User: The site on this VapC family toxin from Terriglobia mixes lysines and acidic residues with hydrophobic side chains and an exposed loop backbone. How can a nanobody satisfy all of that at once?

Target: MLSGYLLDTHVVLTSVHQSVKLPSAIRAAIERGPNVISVISYWEVMIKSMKGKLDVGDPRIWWPETLLSLSATPLPILPSQVERLHNLPRIHADPFDRLLIAQAIAEKLTLLTWDSEILKYAPDRFSVVH

Starting nanobody: QVQLVESGGGLVQAGDSLTLSCAASGRTSSIYAMGWFRQHPGKEREFVASIRWSGDKTYYADSVKGRFTISRDDVKNMVYLQMNSLKPEDTAVYYCAAGGSRGYVDEPETYDYWGQGTQVTVSS

Here is the predicted structure of the unmutated complex.
Amino acid sequence: MLSGYLLDTHVVLTSVHQSVKLPSAIRAAIERGPNVISVISYWEVMIKSMKGKLDVGDPRIWWPETLLSLSATPLPILPSQVERLHNLPRIHADPFDRLLIAQAIAEKLTLLTWDSEILKYAPDRFSVVH
Amino acid sequence: QVQLVESGGGLVQAGDSLTLSCAASGRTSSIYAMGWFRQHPGKEREFVASIRWSGDKTYYADSVKGRFTISRDDVKNMVYLQMNSLKPEDTAVYYCAAGGSRGYVDEPETYDYWGQGTQVTVSS
Repeated sequence: MLSGYLLDTHVVLTSVHQSVKLPSAIRAAIERGPNVISVISYWEVMIKSMKGKLDVGDPRIWWPETLLSLSATPLPILPSQVERLHNLPRIHADPFDRLLIAQAIAEKLTLLTWDSEILKYAPDRFSVVH
Repeated sequence: QVQLVESGGGLVQAGDSLTLSCAASGRTSSIYAMGWFRQHPGKEREFVASIRWSGDKTYYADSVKGRFTISRDDVKNMVYLQMNSLKPEDTAVYYCAAGGSRGYVDEPETYDYWGQGTQVTVSS
């Protein structure tokens, strides 16, 4: 059974801008697909670009180009996903990461990440490739 | 392959100015951005400033905004860090860095090439 891949923000950025640095398992998953990129990642990119922490050029141009280059479907934020946060252990504070994990659970997507904080949630809660 | 060599470090008094230089050589056509990081004694490297190689965008850490200026000379393949109003907390080894791609400007992982560092010491 094929399941879709939800890319965390660092995986998205690396895939588009520094693809040679992708771990091989993550690269293989992205090439297989289908790929999903959350609006949460777009929000994170927008905020960090506005704060001068991230250079993607104009994020409003970057977003549609990124979806196209990764053959990815955008994932909106839904109340059913937000509700999953209620039962998520409080391992770390990053609200973007926590909501991405909640989306992966709610939508039954396999999360692509190498973030050690996210991986602490993974063993029994959702599918992950790292 | 890109090589980076820093110069201009030294011992100065609080309130003084200092200019650091970084010379890039090798396959410099692959450079997208260059920047400066610094490492305080016993701490990890932290971002100071970066500039796109095109010269049209600069980025600064909050702790140095208004005091430090990054600039470049594309003919000489040089990047400069003008440091004004120096404070004792600016004491660190300053590293030049270069990367070939867009990304997080303040993450060391964005930068593929690094210099050996130059010491800046600001005495009170």

Expert: It has to pair charges, cover nonpolar surface and offer hydrogen bonds in the same small area. All structures and binding effects here are computed predictions, with nothing measured in a laboratory. Numbering runs sequentially along each chain, without an antibody scheme.

User: Compared with the start, does Y59I/S101E/Y104S improve binding?

Expert: No, predicted binding declines. In the starting binder, Y59 rests on target G52 and D55, S101 hydrogen-bonds to target Q18, and Y104 lies against target H10, L13, K48 and L54. The mutant cannot be placed reliably. Losing two aromatic rings may cost packing, but no single mutation can be blamed.

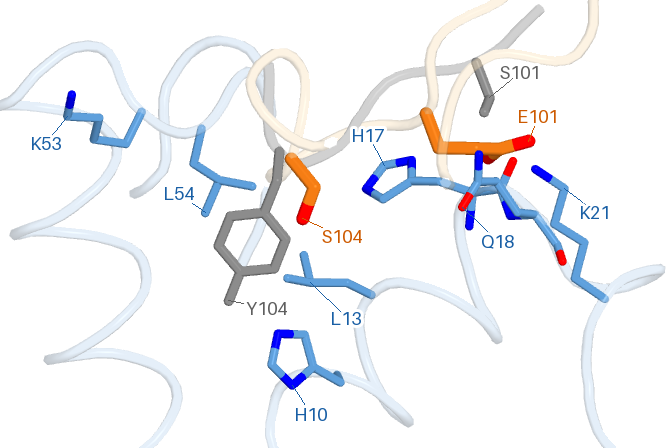
Y104S and S101E are laid onto the earlier pose near target L13, H17, Q18 and L54, with old side chains gray, new ones orange and target residues blue. The close-ups each come from a single predicted structure, whose polar contacts are dashed; some don't hold up in repeat predictions, and the text doesn't count them.

User: Give a verdict on R102F/V105T/T110S: tighter, looser or the same?

Expert: Looser, as modelled. In the binder's CDR3, R102 contacts target H17, D55 and V56, V105 pairs backbones with target K53, and T110 has a backbone hydrogen bond to target Q18. Phenylalanine lacks arginine's charge and side-chain hydrogen bonding, though without a dependable pose that explanation is tentative.

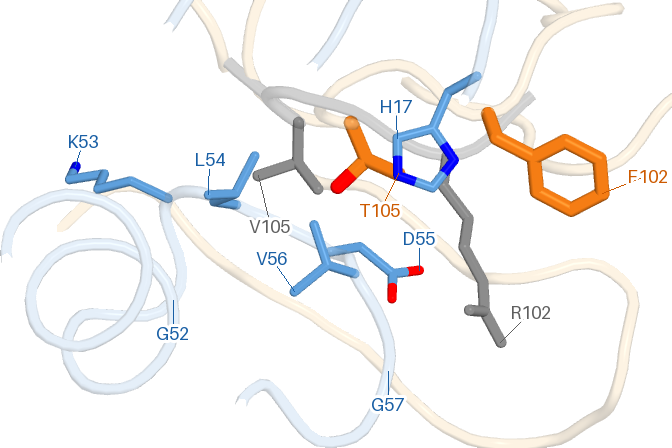
R102F and V105T are overlaid on the earlier pose beside target H17, K53, D55 and V56.

User: Briefly, what does S101D/G103N/T110S do to binding?

Expert: It impairs predicted binding. Binder G103 makes a backbone hydrogen bond with the backbone of target D55, while the other two positions engage target Q18. The new contacts are uncertain, but giving glycine a side chain could disturb that close approach.

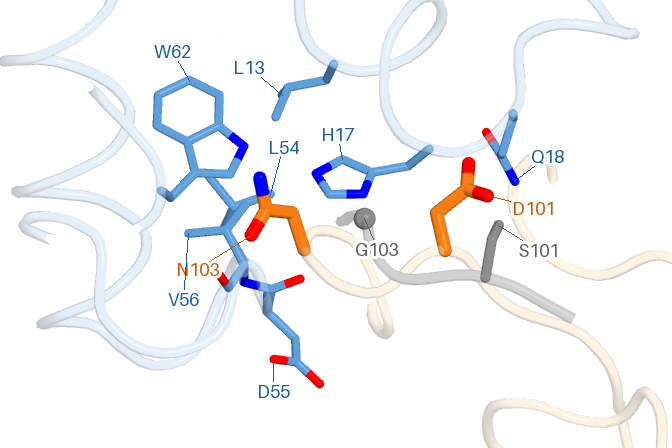
G103N and S101D are placed on the earlier pose near target H17, Q18 and D55.

User: How does G100T look for binding?

Expert: Promising: predicted binding improves, and this becomes the working design. Neither residue at this CDR3 position touches the target steadily. Elsewhere, binder R102 trades a hydrogen bond to the target V56 backbone for a salt bridge with target D55. Binder Y59 gains target K51, and binder Y104 loses target H10. Threonine, less flexible than glycine, may act by reshaping the loop.

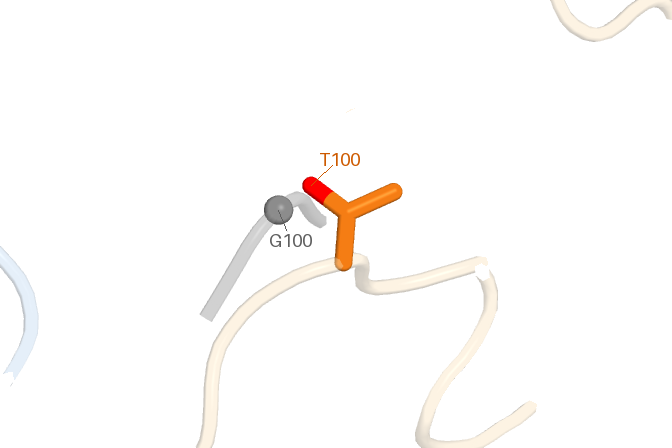
G100T is shown with no target residue close enough to draw.

User: Does K57L/V105T/T110D bind better than the working design?

Expert: No, computed binding declines. Binder L57, in CDR2, gains contact with target G52. Binder T105 adds hydrogen bonds to the backbone of target G52 and K53, and binder D110 turns a glancing contact with target Q18 into a backbone hydrogen bond. These gains don't explain the decline.

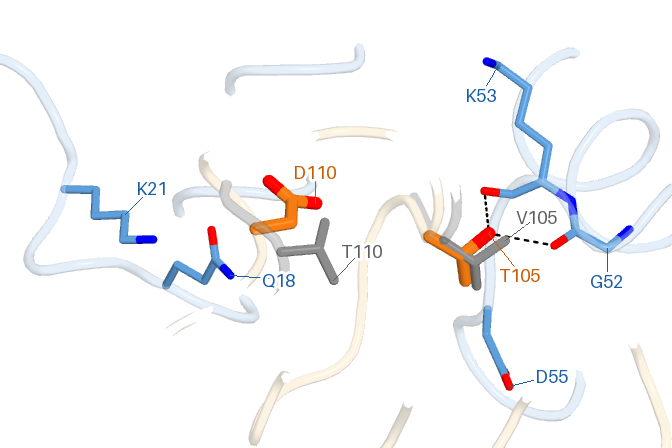
V105T and T110D appear with target Q18, K21, G52 and K53.

User: And T110D alone: tighter, looser or the same?

Expert: Much looser, in the prediction. Binder T110 only grazes target Q18, and the mutant has no trustworthy pose, so contacts say little. The added charge or lost branching might unsettle CDR3.

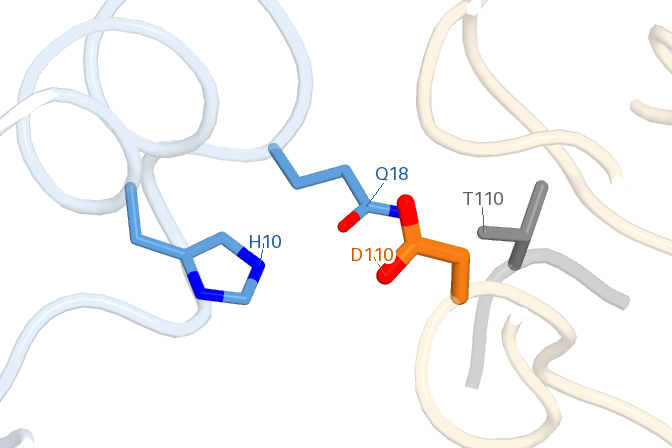
T110D is shown near target H10 and Q18.

User: What is the effect of Y59I/D106W/T110Y?

Expert: It greatly impairs modelled binding. Binder Y59 lies along target K51, G52 and K53, binder D106 forms a salt bridge with that K53, and binder T110 skims target Q18. No clear bound arrangement emerges. Tryptophan cannot keep the charge pair, which may be part of the cost.

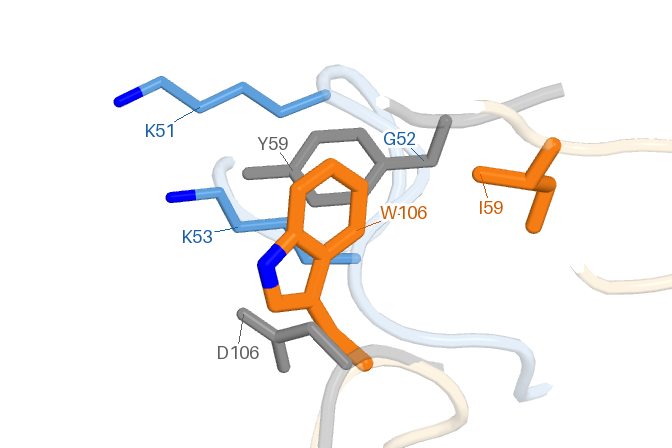
Y59I and D106W appear beside target K51, G52 and K53.

User: How does A33Y/K57L/T110D look?

Expert: Promising: binding is predicted to improve, and all three mutations join the working design. Two binder positions without steady contacts gain them: Y33 in CDR1 meets target D55, and L57 meets target G52. Binder D110 brushes target Q18 and K21, while binder Y59 loses target K51. Wider coverage of the target loop plausibly helps. Still, K57L/T110D fares poorly alongside V105T, as does T110D alone, so the gain belongs to the combination.

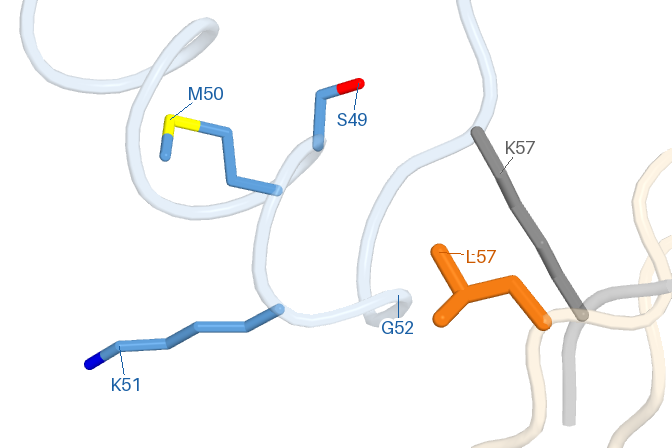
K57L is shown with target S49, M50, K51 and G52.

User: Does S101Y/D106E/E109K improve on the working design?

Expert: No, predicted binding falls sharply. Binder S101 touches target Q18, D106 pairs with target K53, and E109 has a backbone hydrogen bond to target K21. The mutant's placement is unresolved. A new lysine near target K21 could be repelled, and glutamate's extra length could misalign the salt bridge.

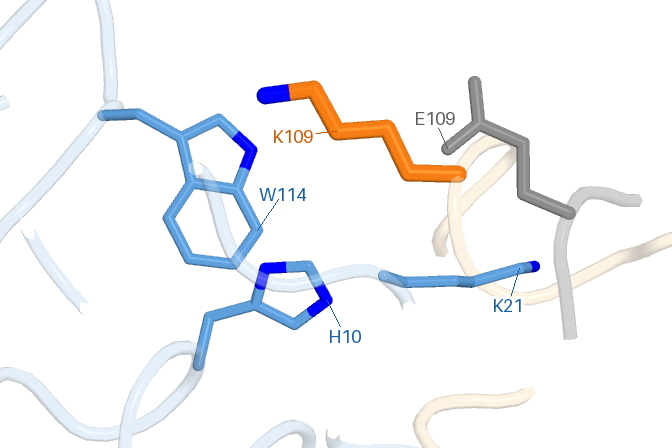
E109K appears with target H10, K21 and W114.

User: What is the verdict on R102P/D112N?

Expert: Looser, by prediction. Binder P102 keeps arginine's contacts with target H17 and V56 but loses target D55, salt bridge included. Binder position 112 has no steady contact before or after. Binder R52 gains hydrogen bonds to target S49, while binder S101 leaves target Q18. The missing charge pair is a plausible cause, as is proline's constrained backbone.

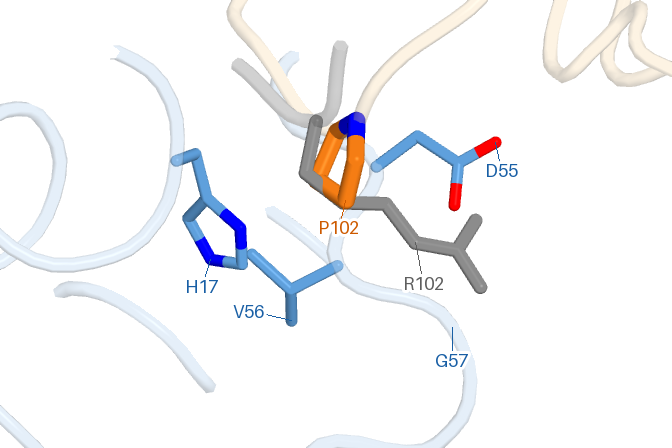
R102P is shown beside target H17, D55, V56 and G57.

User: Briefly, Y32E/Y59P/Y104I and binding?

Expert: It severely impairs predicted binding. Binder Y32 just reaches target D55, Y59 covers target G52 and K53, and Y104 nestles among target L13, K48, K53 and L54. The new contacts cannot be assigned confidently. Removing three rings probably sacrifices packing, and glutamate may repel target D55.

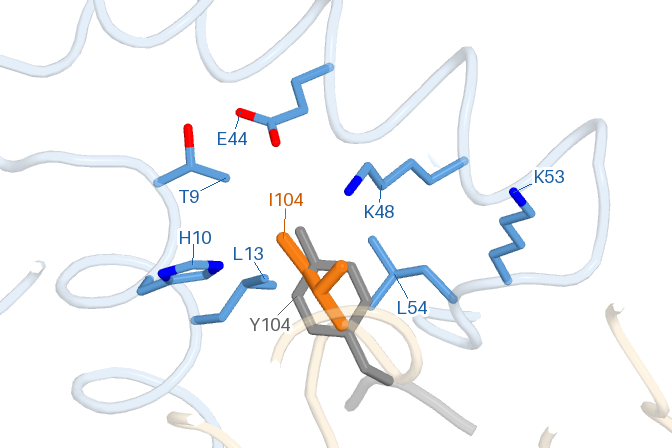
Y104I appears among target L13, K48, K53 and L54.

User: How does V105I/D110Y look for binding?

Expert: Poor: computed binding deteriorates greatly. Binder V105 sits against target K53 and pairs with its backbone, while binder D110 lightly touches target Q18 and K21. Both replacements are bulkier and might crowd CDR3, but there is no reliable pose to confirm it.

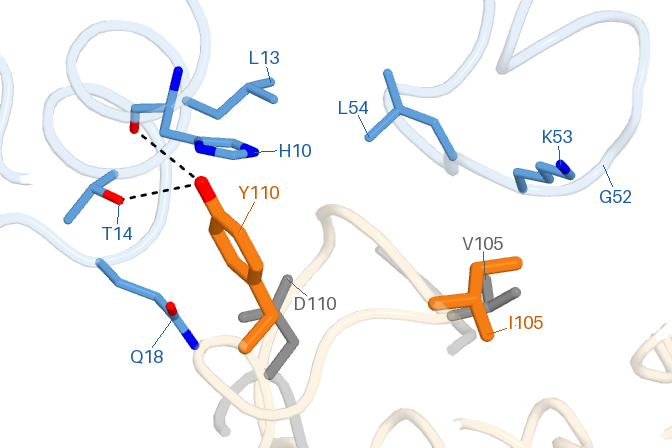
D110Y and V105I are shown with target L13, Q18, K53 and L54.

User: Is binding better with R52T/R102S than with the working design?

Expert: No, it is predicted to be far weaker. Both binder arginines form salt bridges with target D55, and both bridges vanish. Binder T52 scarcely reaches that aspartate and lacks the hydrogen bond to the target L54 backbone. Binder S102 keeps target H17 and V56 and hydrogen-bonds to the target D55 backbone. Binder S101 and D106 also lose packing. Short neutral side chains seem unable to replace the pair of charges.

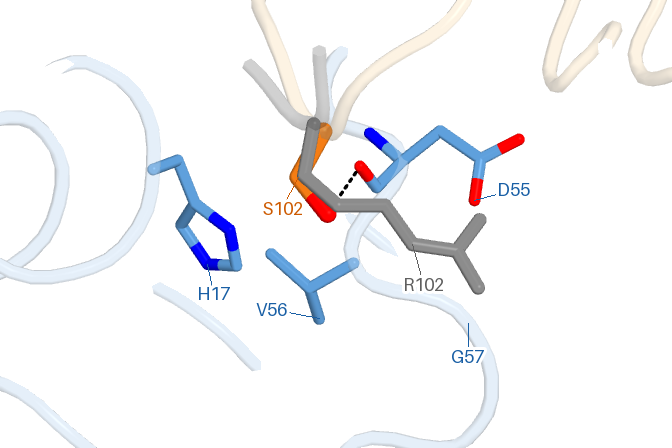
R102S appears beside target H17, D55, V56 and G57.

User: Is R52L/Y59E tighter, looser or the same?

Expert: Looser, as computed. Binder L52 still touches target D55, but without the salt bridge or the hydrogen bond to target L54. Binder E59 keeps target K53 and loses target G52, while binder Y104 and D106 both let go of that lysine. The new glutamate apparently fails to compensate for the lost charge pairs.

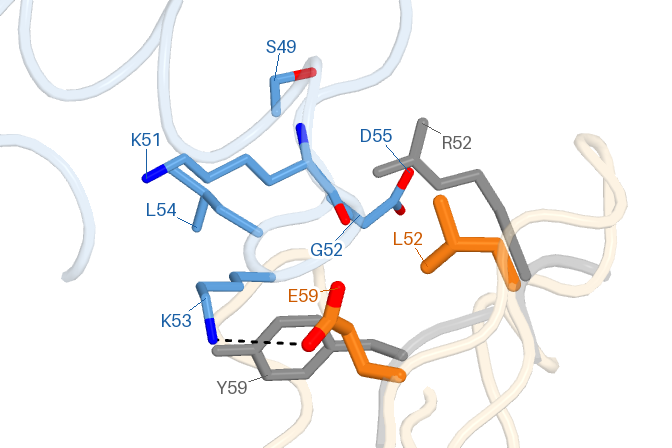
R52L and Y59E are shown with target G52, K53, L54 and D55.

User: What does T58N/S101L do to binding?

Expert: It improves predicted binding, and both mutations are kept. Binder N58, like threonine before it, only grazes target K51. Binder L101 rests on target Q18 as serine does. Leucine may bury more surface there, but the contact partners are unchanged and neither mutation is tested alone.

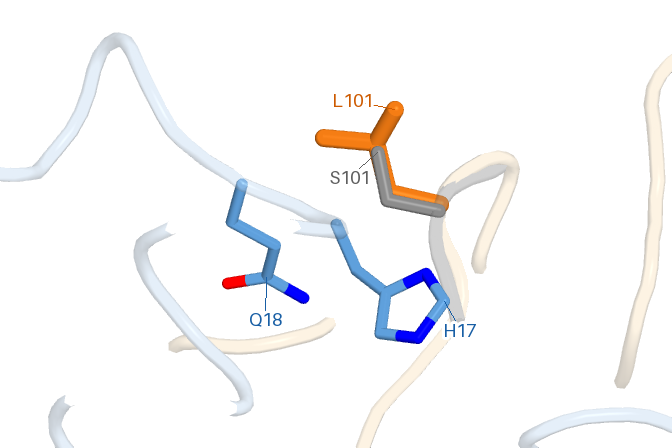
S101L appears next to target H17 and Q18.

User: Which design is best overall?

Expert: The one carrying A33Y/K57L/T58N/G100T/S101L/T110D. It is predicted to bind far better than the start, with moderate confidence in its modelled interface.

Final nanobody: QVQLVESGGGLVQAGDSLTLSCAASGRTSSIYYMGWFRQHPGKEREFVASIRWSGDLNYYADSVKGRFTISRDDVKNMVYLQMNSLKPEDTAVYYCAAGTLRGYVDEPEDYDYWGQGTQVTVSS

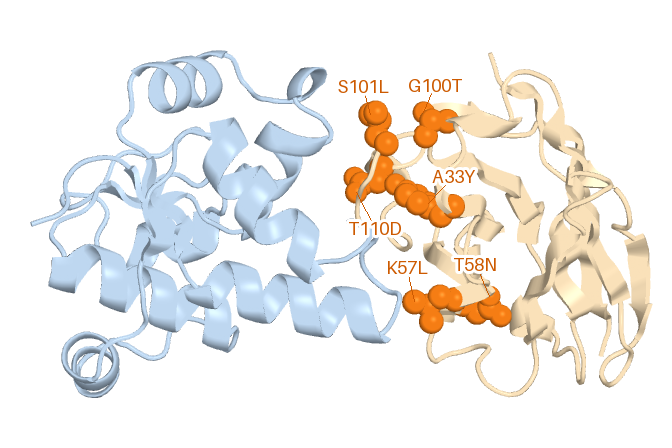
The whole final complex shows the target in pale blue and the binder in pale orange, with side chains that differ from the start as orange spheres.

User: What does this target want from a binder?

Expert: The predictions favor a grip on the target loop from G52 to V56. That means long positive side chains at binder positions 52 and 102 for target D55, and aspartate at binder 106 for target K53. Binder G103 and V105 pair with the loop's backbone, while the ring of binder Y104 sits among target L13, K48, K53 and L54.

Around this core, they favor aromatic or nonpolar cover: binder Y33 on target D55, L57 and Y59 around target G52, and L101 on target Q18. Binder E109 keeps a backbone hydrogen bond to target K21, and binder T100 appears to help indirectly.

They argue against removing the arginines, stripping the contacting tyrosines, enlarging the backbone-pairing residues or placing lysine near target K21. Most of these changes come in groups, so the individual preferences remain inferences, and the outcome with aspartate at binder 110 depends on the mutations that accompany it.